Biochemist: What is the target, and where does the binder sit?

Structural biologist: It is an HTH gntR-type domain-containing protein from an unclassified Phenylobacterium. The binder, a nanobody, is modelled against a mostly helical surface near the C-terminus, where alanines and leucines lie among charged residues.

Biochemist: The target sequence is: MAIRRLEPYRHAVTDLRDRLRTGVLAPGTRIVAKDVSEDLGLSPTPVREAMARLAGEGLLVERRGDGFFVRVPTAPYLAELYRLSLVILLEAQQGERRPRPDLSLVLGGEAQRDPVRAVERLFLAWAGESEGTALGAFYGLVLNQLGPVRRVEAQLLPDLAAEAQALVALAEVPNDHLRRDALTEFHARRVPFAAALAQLLAPADDG

The starting nanobody is: EVQLVESGGGLVQAGGSLRLSCVASGIIVELEIMAWYRQPPGNERDWVATIVGELLKYADSVKGRFTVSRDNAKNTLYLQMNSLEPEDTATYYCWDFFKNIWGQGTLVTVSS

Predicted structure:
Amino acid sequence: MAIRRLEPYRHAVTDLRDRLRTGVLAPGTRIVAKDVSEDLGLSPTPVREAMARLAGEGLLVERRGDGFFVRVPTAPYLAELYRLSLVILLEAQQGERRPRPDLSLVLGGEAQRDPVRAVERLFLAWAGESEGTALGAFYGLVLNQLGPVRRVEAQLLPDLAAEAQALVALAEVPNDHLRRDALTEFHARRVPFAAALAQLLAPADDG
Amino acid sequence: EVQLVESGGGLVQAGGSLRLSCVASGIIVELEIMAWYRQPPGNERDWVATIVGELLKYADSVKGRFTVSRDNAKNTLYLQMNSLEPEDTATYYCWDFFKNIWGQGTLVTVSS
């Protein structure tokens, strides 16, 4: 009896989503199902279906007759993503919350090595504290779209490692006011840079 | 207009002690999330310690030898450094999360 199954569609979704979140597939890049199929050793049909799903998640944009492209976010779009990230994280603090293991030990070393990923994992965990599952699920969509943006932030914002270390330590502190204030500042710091961040992500001028 | 000013650095022999101060100005919500970092000559800044509310965290290399404390009446964060080793030689900086600012640094030199 097979308990696990290799599922080509899920493989394609997972691989592409990770490459899109990390910025390995740069904004504006055309994604060709044949190339992805060859790279992953999959047939084209599950790959095309995965790409359509990722367009629905906001990571790709389908141009009718021309295929799929990595989203190039505008400045207003980025500002709204940061604001939505804050709204979801603050809402997750409301009402009934599930207990969480202490994340600071797991994330402490990561905060130095990969501060962007440490904060992504922390915020995903905090959004998932909500008793319902909807906030965590929608936070994942926002987080994935912000992935490339977060990875160019260091070009405009001071030392992300110090920020990540402080936020990870804050996870051990049972102080909702301090968490709310820190989350508010984290996002307020970034929203004014939306235009500059969008410019950093813009594809090169092709003439 | 917010500034952080570190002081208390200097030359000290191995095994000795120093107390660094970081004075913060013009802040309403003071010293709730702060950190100490150090930059050894020719190297990147390394994390030393973090204070979040009443929680204190230390890098393994300084645990047991360094202590962070805070005096809210003076808007001052302290780093007490004991049992200093030559590897502790660095410029020490304080950092404030909410202002996202660094001080100018204070040089600590530990001679063998």

I number each chain sequentially, without an antibody scheme.

Structural biologist: All the structures and binding effects here are computed predictions, not laboratory measurements.

Biochemist: In the binder's CDR3, F98 rests against target L178, D181, A182 and E185. What is the net effect of F98→E?

Structural biologist: A large loss in predicted binding, with no reliable placement on the target. Glutamate probably suffers both from losing the ring and from bringing negative charge toward target D181 and E185.

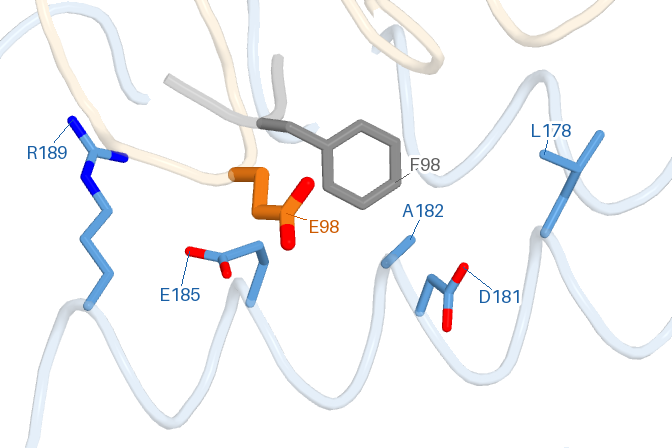
F98→E, with the old side chain gray, the new one orange, and target residues including L178, D181 and E185 blue. Here and below, any dashes link polar atoms that lie close in one sampled model; the text goes by what most predictions agree on, which may be fewer bonds.

Biochemist: Binder L55 in CDR2 touches target A169, E172 and V173, while F97 in CDR3 touches target E163, A166, L167 and A182. How does L55→F with F97→H rank against the incumbent, our best design so far?

Structural biologist: Far below it in the prediction, and no convincing complex forms. Histidine may be too polar or phenylalanine too bulky, but the substitutions cannot be separated.

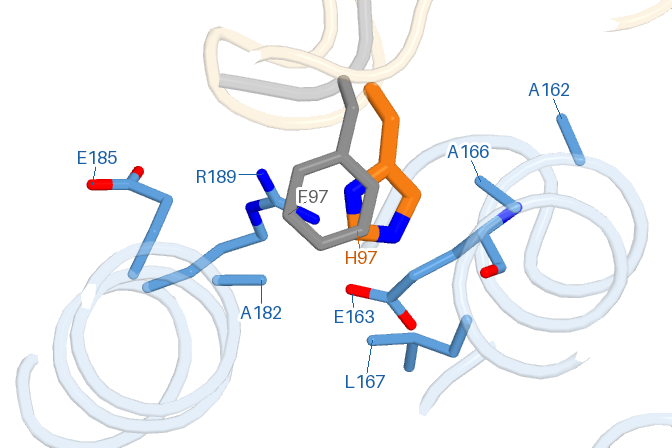
F97→H overlaid on the earlier pose, near target E163, A166, L167 and A182.

Biochemist: Binder V52 in CDR2 meets target L170 and V173. Does V52→M strengthen binding?

Structural biologist: No, predicted binding weakens sharply, and the binder's position becomes uncertain. I suspect the longer methionine cannot fit where compact valine does.

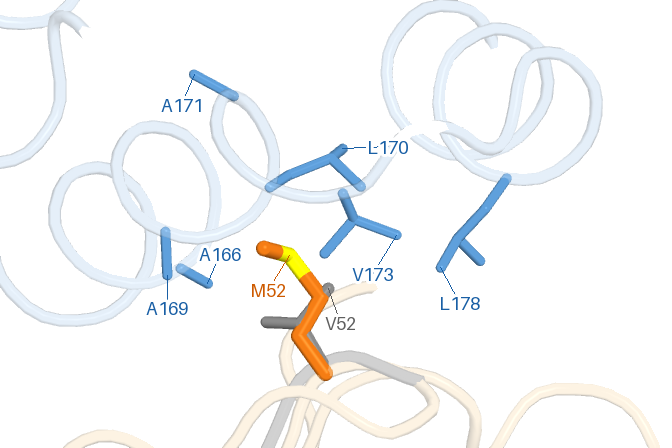
V52→M overlaid on the earlier pose, near target L170 and V173.

Biochemist: Binder N100 in CDR3 lies against target R189. What does N100→Q do overall?

Structural biologist: It brings a large predicted gain and becomes the incumbent. Glutamine keeps the contact and adds a hydrogen bond to R189. The pose shifts, and binder F97 now also reaches target E185. The extra methylene plausibly brings the amide within bonding distance.

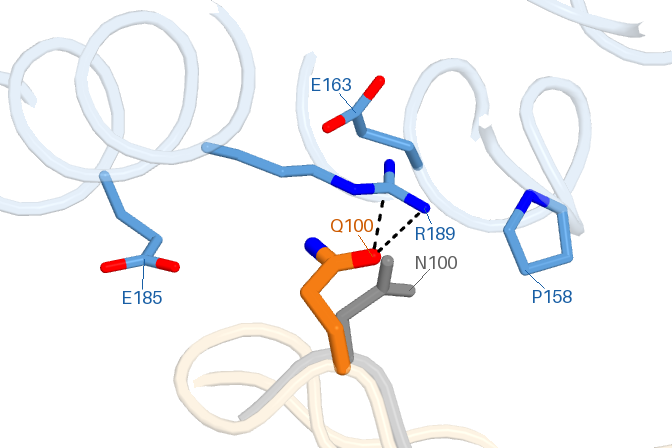
N100→Q beside target E163, E185 and R189.

Biochemist: Binder I33 in CDR1 contacts target L178. Where does the I33→P variant rank?

Structural biologist: Far below the incumbent, with no dependable pose predicted. Proline restricts the backbone and removes its amide hydrogen, which could distort this end of CDR1.

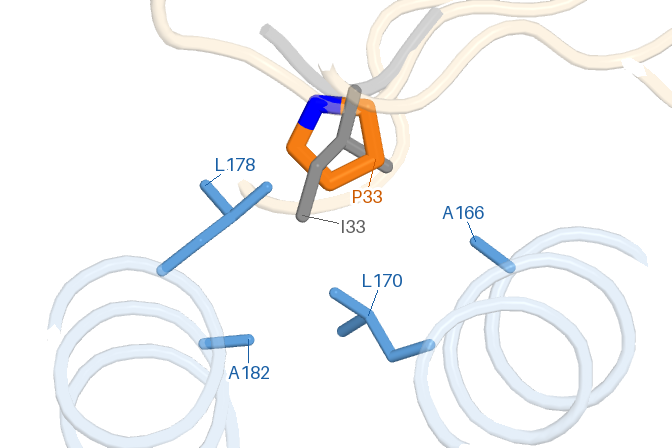
I33→P overlaid on the earlier pose, near target A166, L170 and L178.

Biochemist: Binder W95 in CDR3 covers target A162, E163 and A166. Is binding stronger with W95→V?

Structural biologist: No, it is predicted to be much weaker, without a clear docking position. Alanines offer a shallow surface, which a broad indole can probably cover far better than valine.

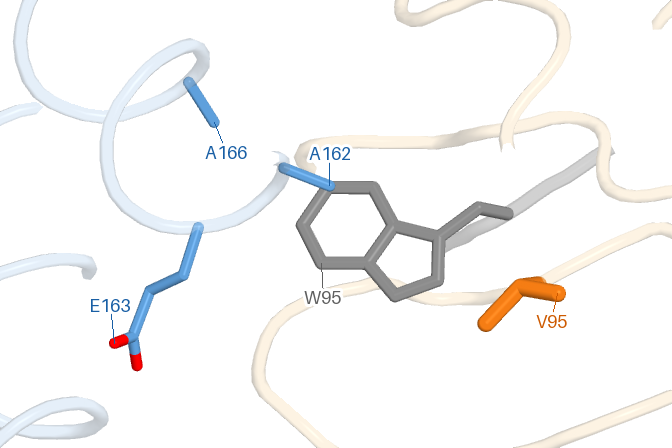
W95→V beside target A162, E163 and A166.

Biochemist: Binder I33 and F98 share target L178, and F98 also meets target D181, A182 and E185. What is the net effect of I33→V with F98→N?

Structural biologist: A heavy predicted loss, leaving no trustworthy pose. That fits a need for the ring at binder position 98, although the smaller valine may contribute.

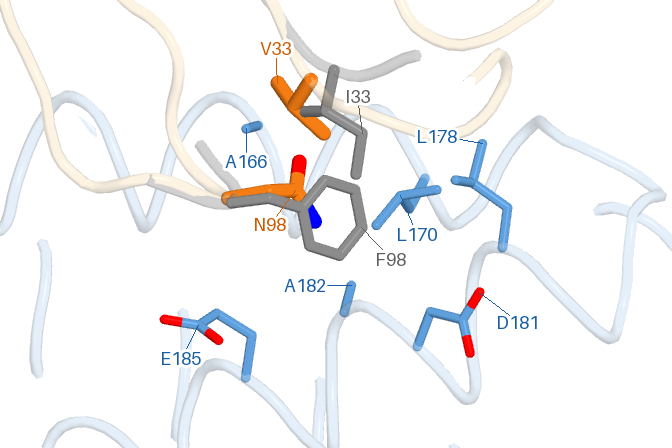
I33→V and F98→N overlaid on the earlier pose, near target L170, L178, D181 and E185.

Biochemist: Binder F97 now touches target E163, A166, L167, A182 and E185. How does F97→S compare with the incumbent?

Structural biologist: Its predicted binding is far poorer, and its placement is unresolved. Small, polar serine would likely leave the space between those residues unfilled.

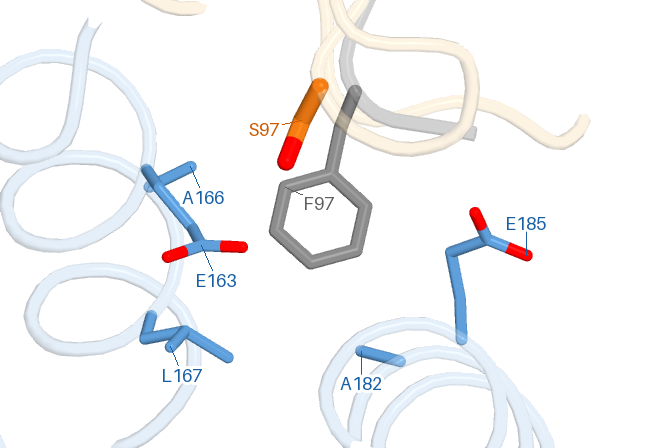
F97→S overlaid on the earlier pose, near target A166, L167 and A182.

Biochemist: Take that same F97, plus binder L55 on target A169, E172 and V173. Does L55→S with F97→L improve binding?

Structural biologist: No, modelled binding falls steeply, and no credible complex emerges. Leucine may be a poor replacement for a flat ring, but serine could equally be responsible by giving up nonpolar contact.

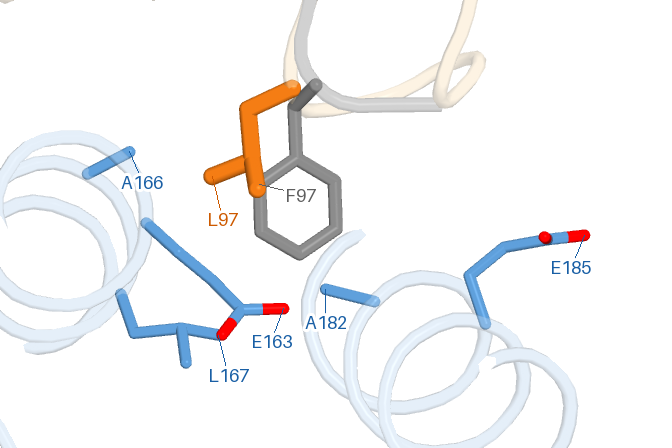
F97→L beside target E163, A166, L167, A182 and E185.

Biochemist: With binder F97 in those same surroundings, what is the net result of F97→Y alone?

Structural biologist: A large predicted loss. Tyrosine hydrogen-bonds to the backbone of target A182 and keeps the ring's contacts except target A166. Those contacts hardly explain so large a drop. Perhaps burying a hydroxyl in a snug space costs more than the bond returns.

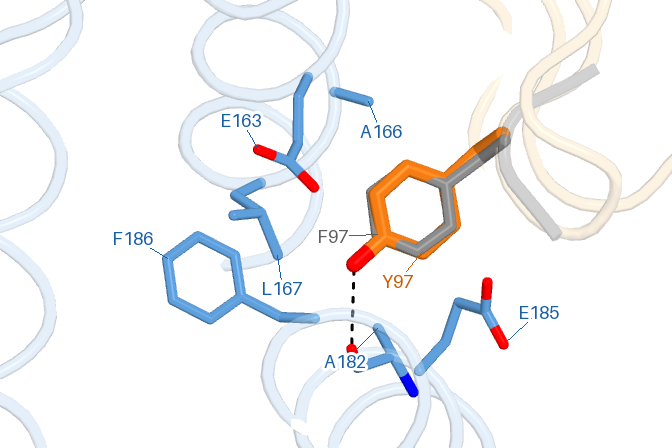
F97→Y beside target A166, L167, A182 and F186.

Biochemist: In the binder's CDR2, G53 only grazes target L178, and L56 has no lasting target contact. Where does G53→D with L56→R rank?

Structural biologist: Above the incumbent in predicted binding, so both substitutions carry forward. Aspartate rests on target V173 and hydrogen-bonds to target N175, while binder K57 gains contact with target A169. The arginine finds no steady partner. That suggests aspartate matters more, but no variant isolates it.

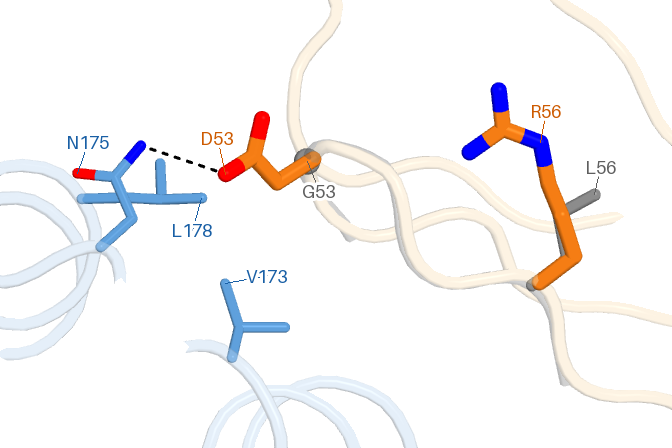
G53→D and L56→R with target V173, N175 and L178.

Biochemist: Binder I33 sits on target L178, and binder L55 on target A169, E172 and V173. Does I33→F with L55→D bind more strongly?

Structural biologist: No, far more weakly by prediction. Phenylalanine meets target A166 and L170 instead of L178, and the new aspartate retains only V173. Binder Y37 gains a hydrogen bond to target Q165, but binder W47, D53 and K57 each lose some packing. Either crowding by the ring or repulsion between aspartate and target E172 could be responsible.

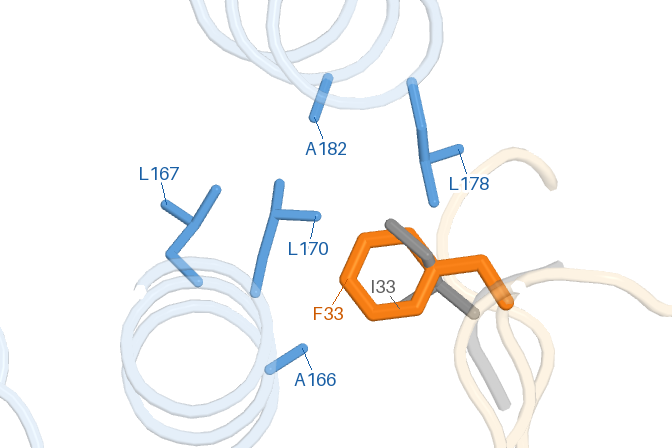
I33→F beside target A166, L170 and L178.

Biochemist: Binder T50 in CDR2 hydrogen-bonds to target Q165, as binder Q100 does to target R189. What is the net effect of T50→N with Q100→A?

Structural biologist: A large loss in computed binding. The nanobody moves, with the alanine against target R98 and R100 and the asparagine just brushing target L105 and V106. Both hydrogen bonds are gone, which may release the original pose, though neither substitution can be blamed alone.

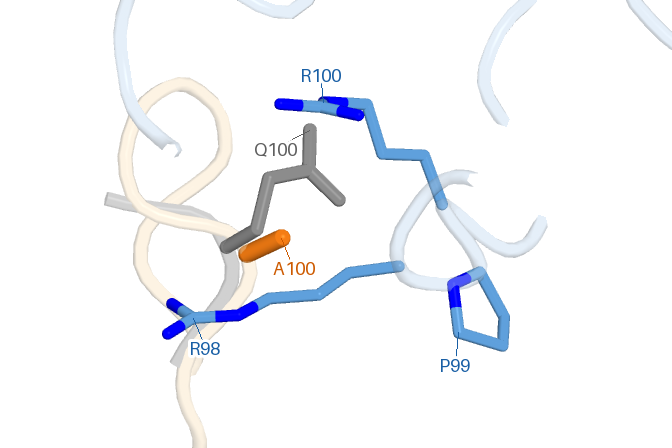
Q100→A near target R98, P99 and R100, with the old binder overlaid on the new pose.

Biochemist: Returning to binder I33 against target L178, how does I33→W rank?

Structural biologist: Far below the incumbent in the prediction. Tryptophan spreads over target A166, L167, L170, L178 and A182, and binder Y37 and F97 gain contacts. However, binder V52 loses target L170, and binder K57 loses target A169. The bulky ring may disturb its neighbours' fit despite touching more surface.

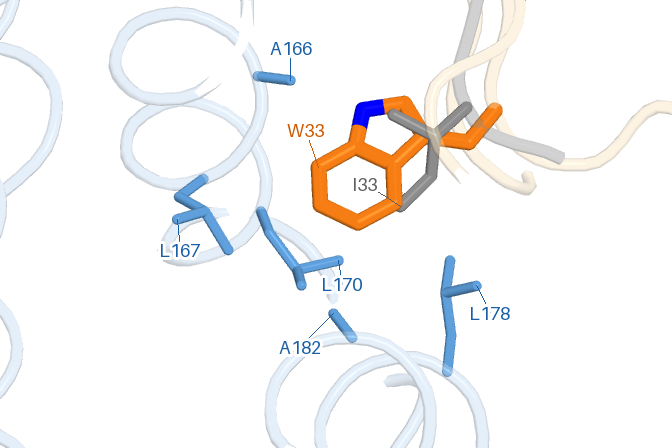
I33→W among target A166, L167, L170, L178 and A182.

Biochemist: Binder T50 has that hydrogen bond to target Q165. Does T50→L strengthen binding?

Structural biologist: No, predicted binding is about level, so the incumbent stays. Leucine lies against target Q165 and A166, while binder F97 gains contact with A166 and binder K57 loses target A169. New packing may roughly compensate for the missing hydrogen bond.

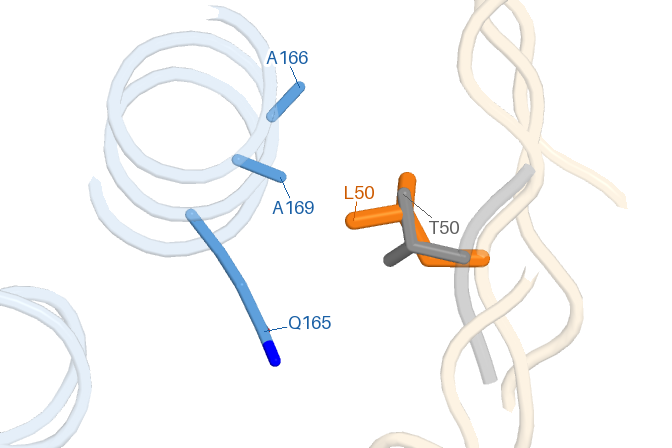
T50→L beside target Q165, A166 and A169.

Biochemist: Binder E32 in CDR1 leans on target L178. What is the net effect of E32→S?

Structural biologist: A predicted gain, and the variant becomes the incumbent. Serine makes no lasting target contact, but binder I33 now reaches target A166 and L170, while binder V52 loses L170. Binder K57 also packs against target E172. Removing a negative charge near an acidic surface may help, as may giving I33 room to settle.

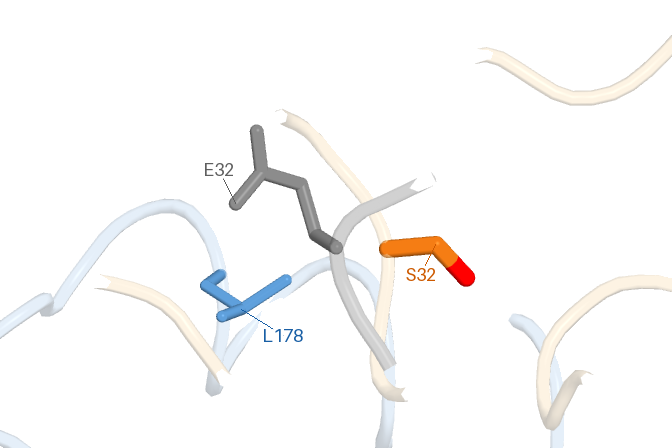
E32→S with target L178.

Biochemist: Which design is best overall?

Structural biologist: The one carrying E32→S, G53→D, L56→R and N100→Q. It is predicted to bind far better than the start, with a confidently modelled interface.

Its sequence is: EVQLVESGGGLVQAGGSLRLSCVASGIIVELSIMAWYRQPPGNERDWVATIVDELRKYADSVKGRFTVSRDNAKNTLYLQMNSLEPEDTATYYCWDFFKQIWGQGTLVTVSS

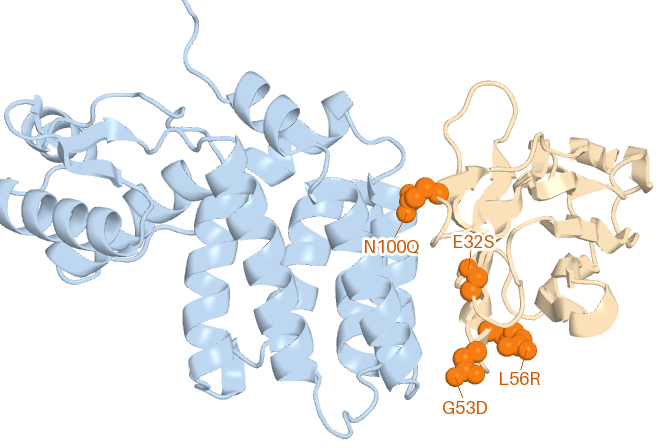
The final complex, with the target pale blue, the binder pale orange and side chains differing from the start as orange spheres.

Biochemist: What does this target want from a binder?

Structural biologist: The predictions favor an aromatic CDR3 core: binder W95 over target A162 and A166, binder F97 against target L167 and A182, and binder F98 on target L178. Beside it, they favor moderately sized aliphatic side chains at binder I33, V52 and L55, covering target A169, L170, V173 and L178.

Around that core, they favor polar partners with suitable reach: binder Q100 for target R189, binder K57 in a salt bridge with target E172, and probably binder D53 for target N175. Serine is preferred to glutamate at binder position 32, and position 50 accepts threonine or leucine.

On the binder, they argue against shrinking the aromatics, adding a hydroxyl at 97 or a negative charge at 98, putting methionine at 52, or putting proline or tryptophan at 33. Extra contacts or hydrogen bonds do not by themselves ensure better predicted binding.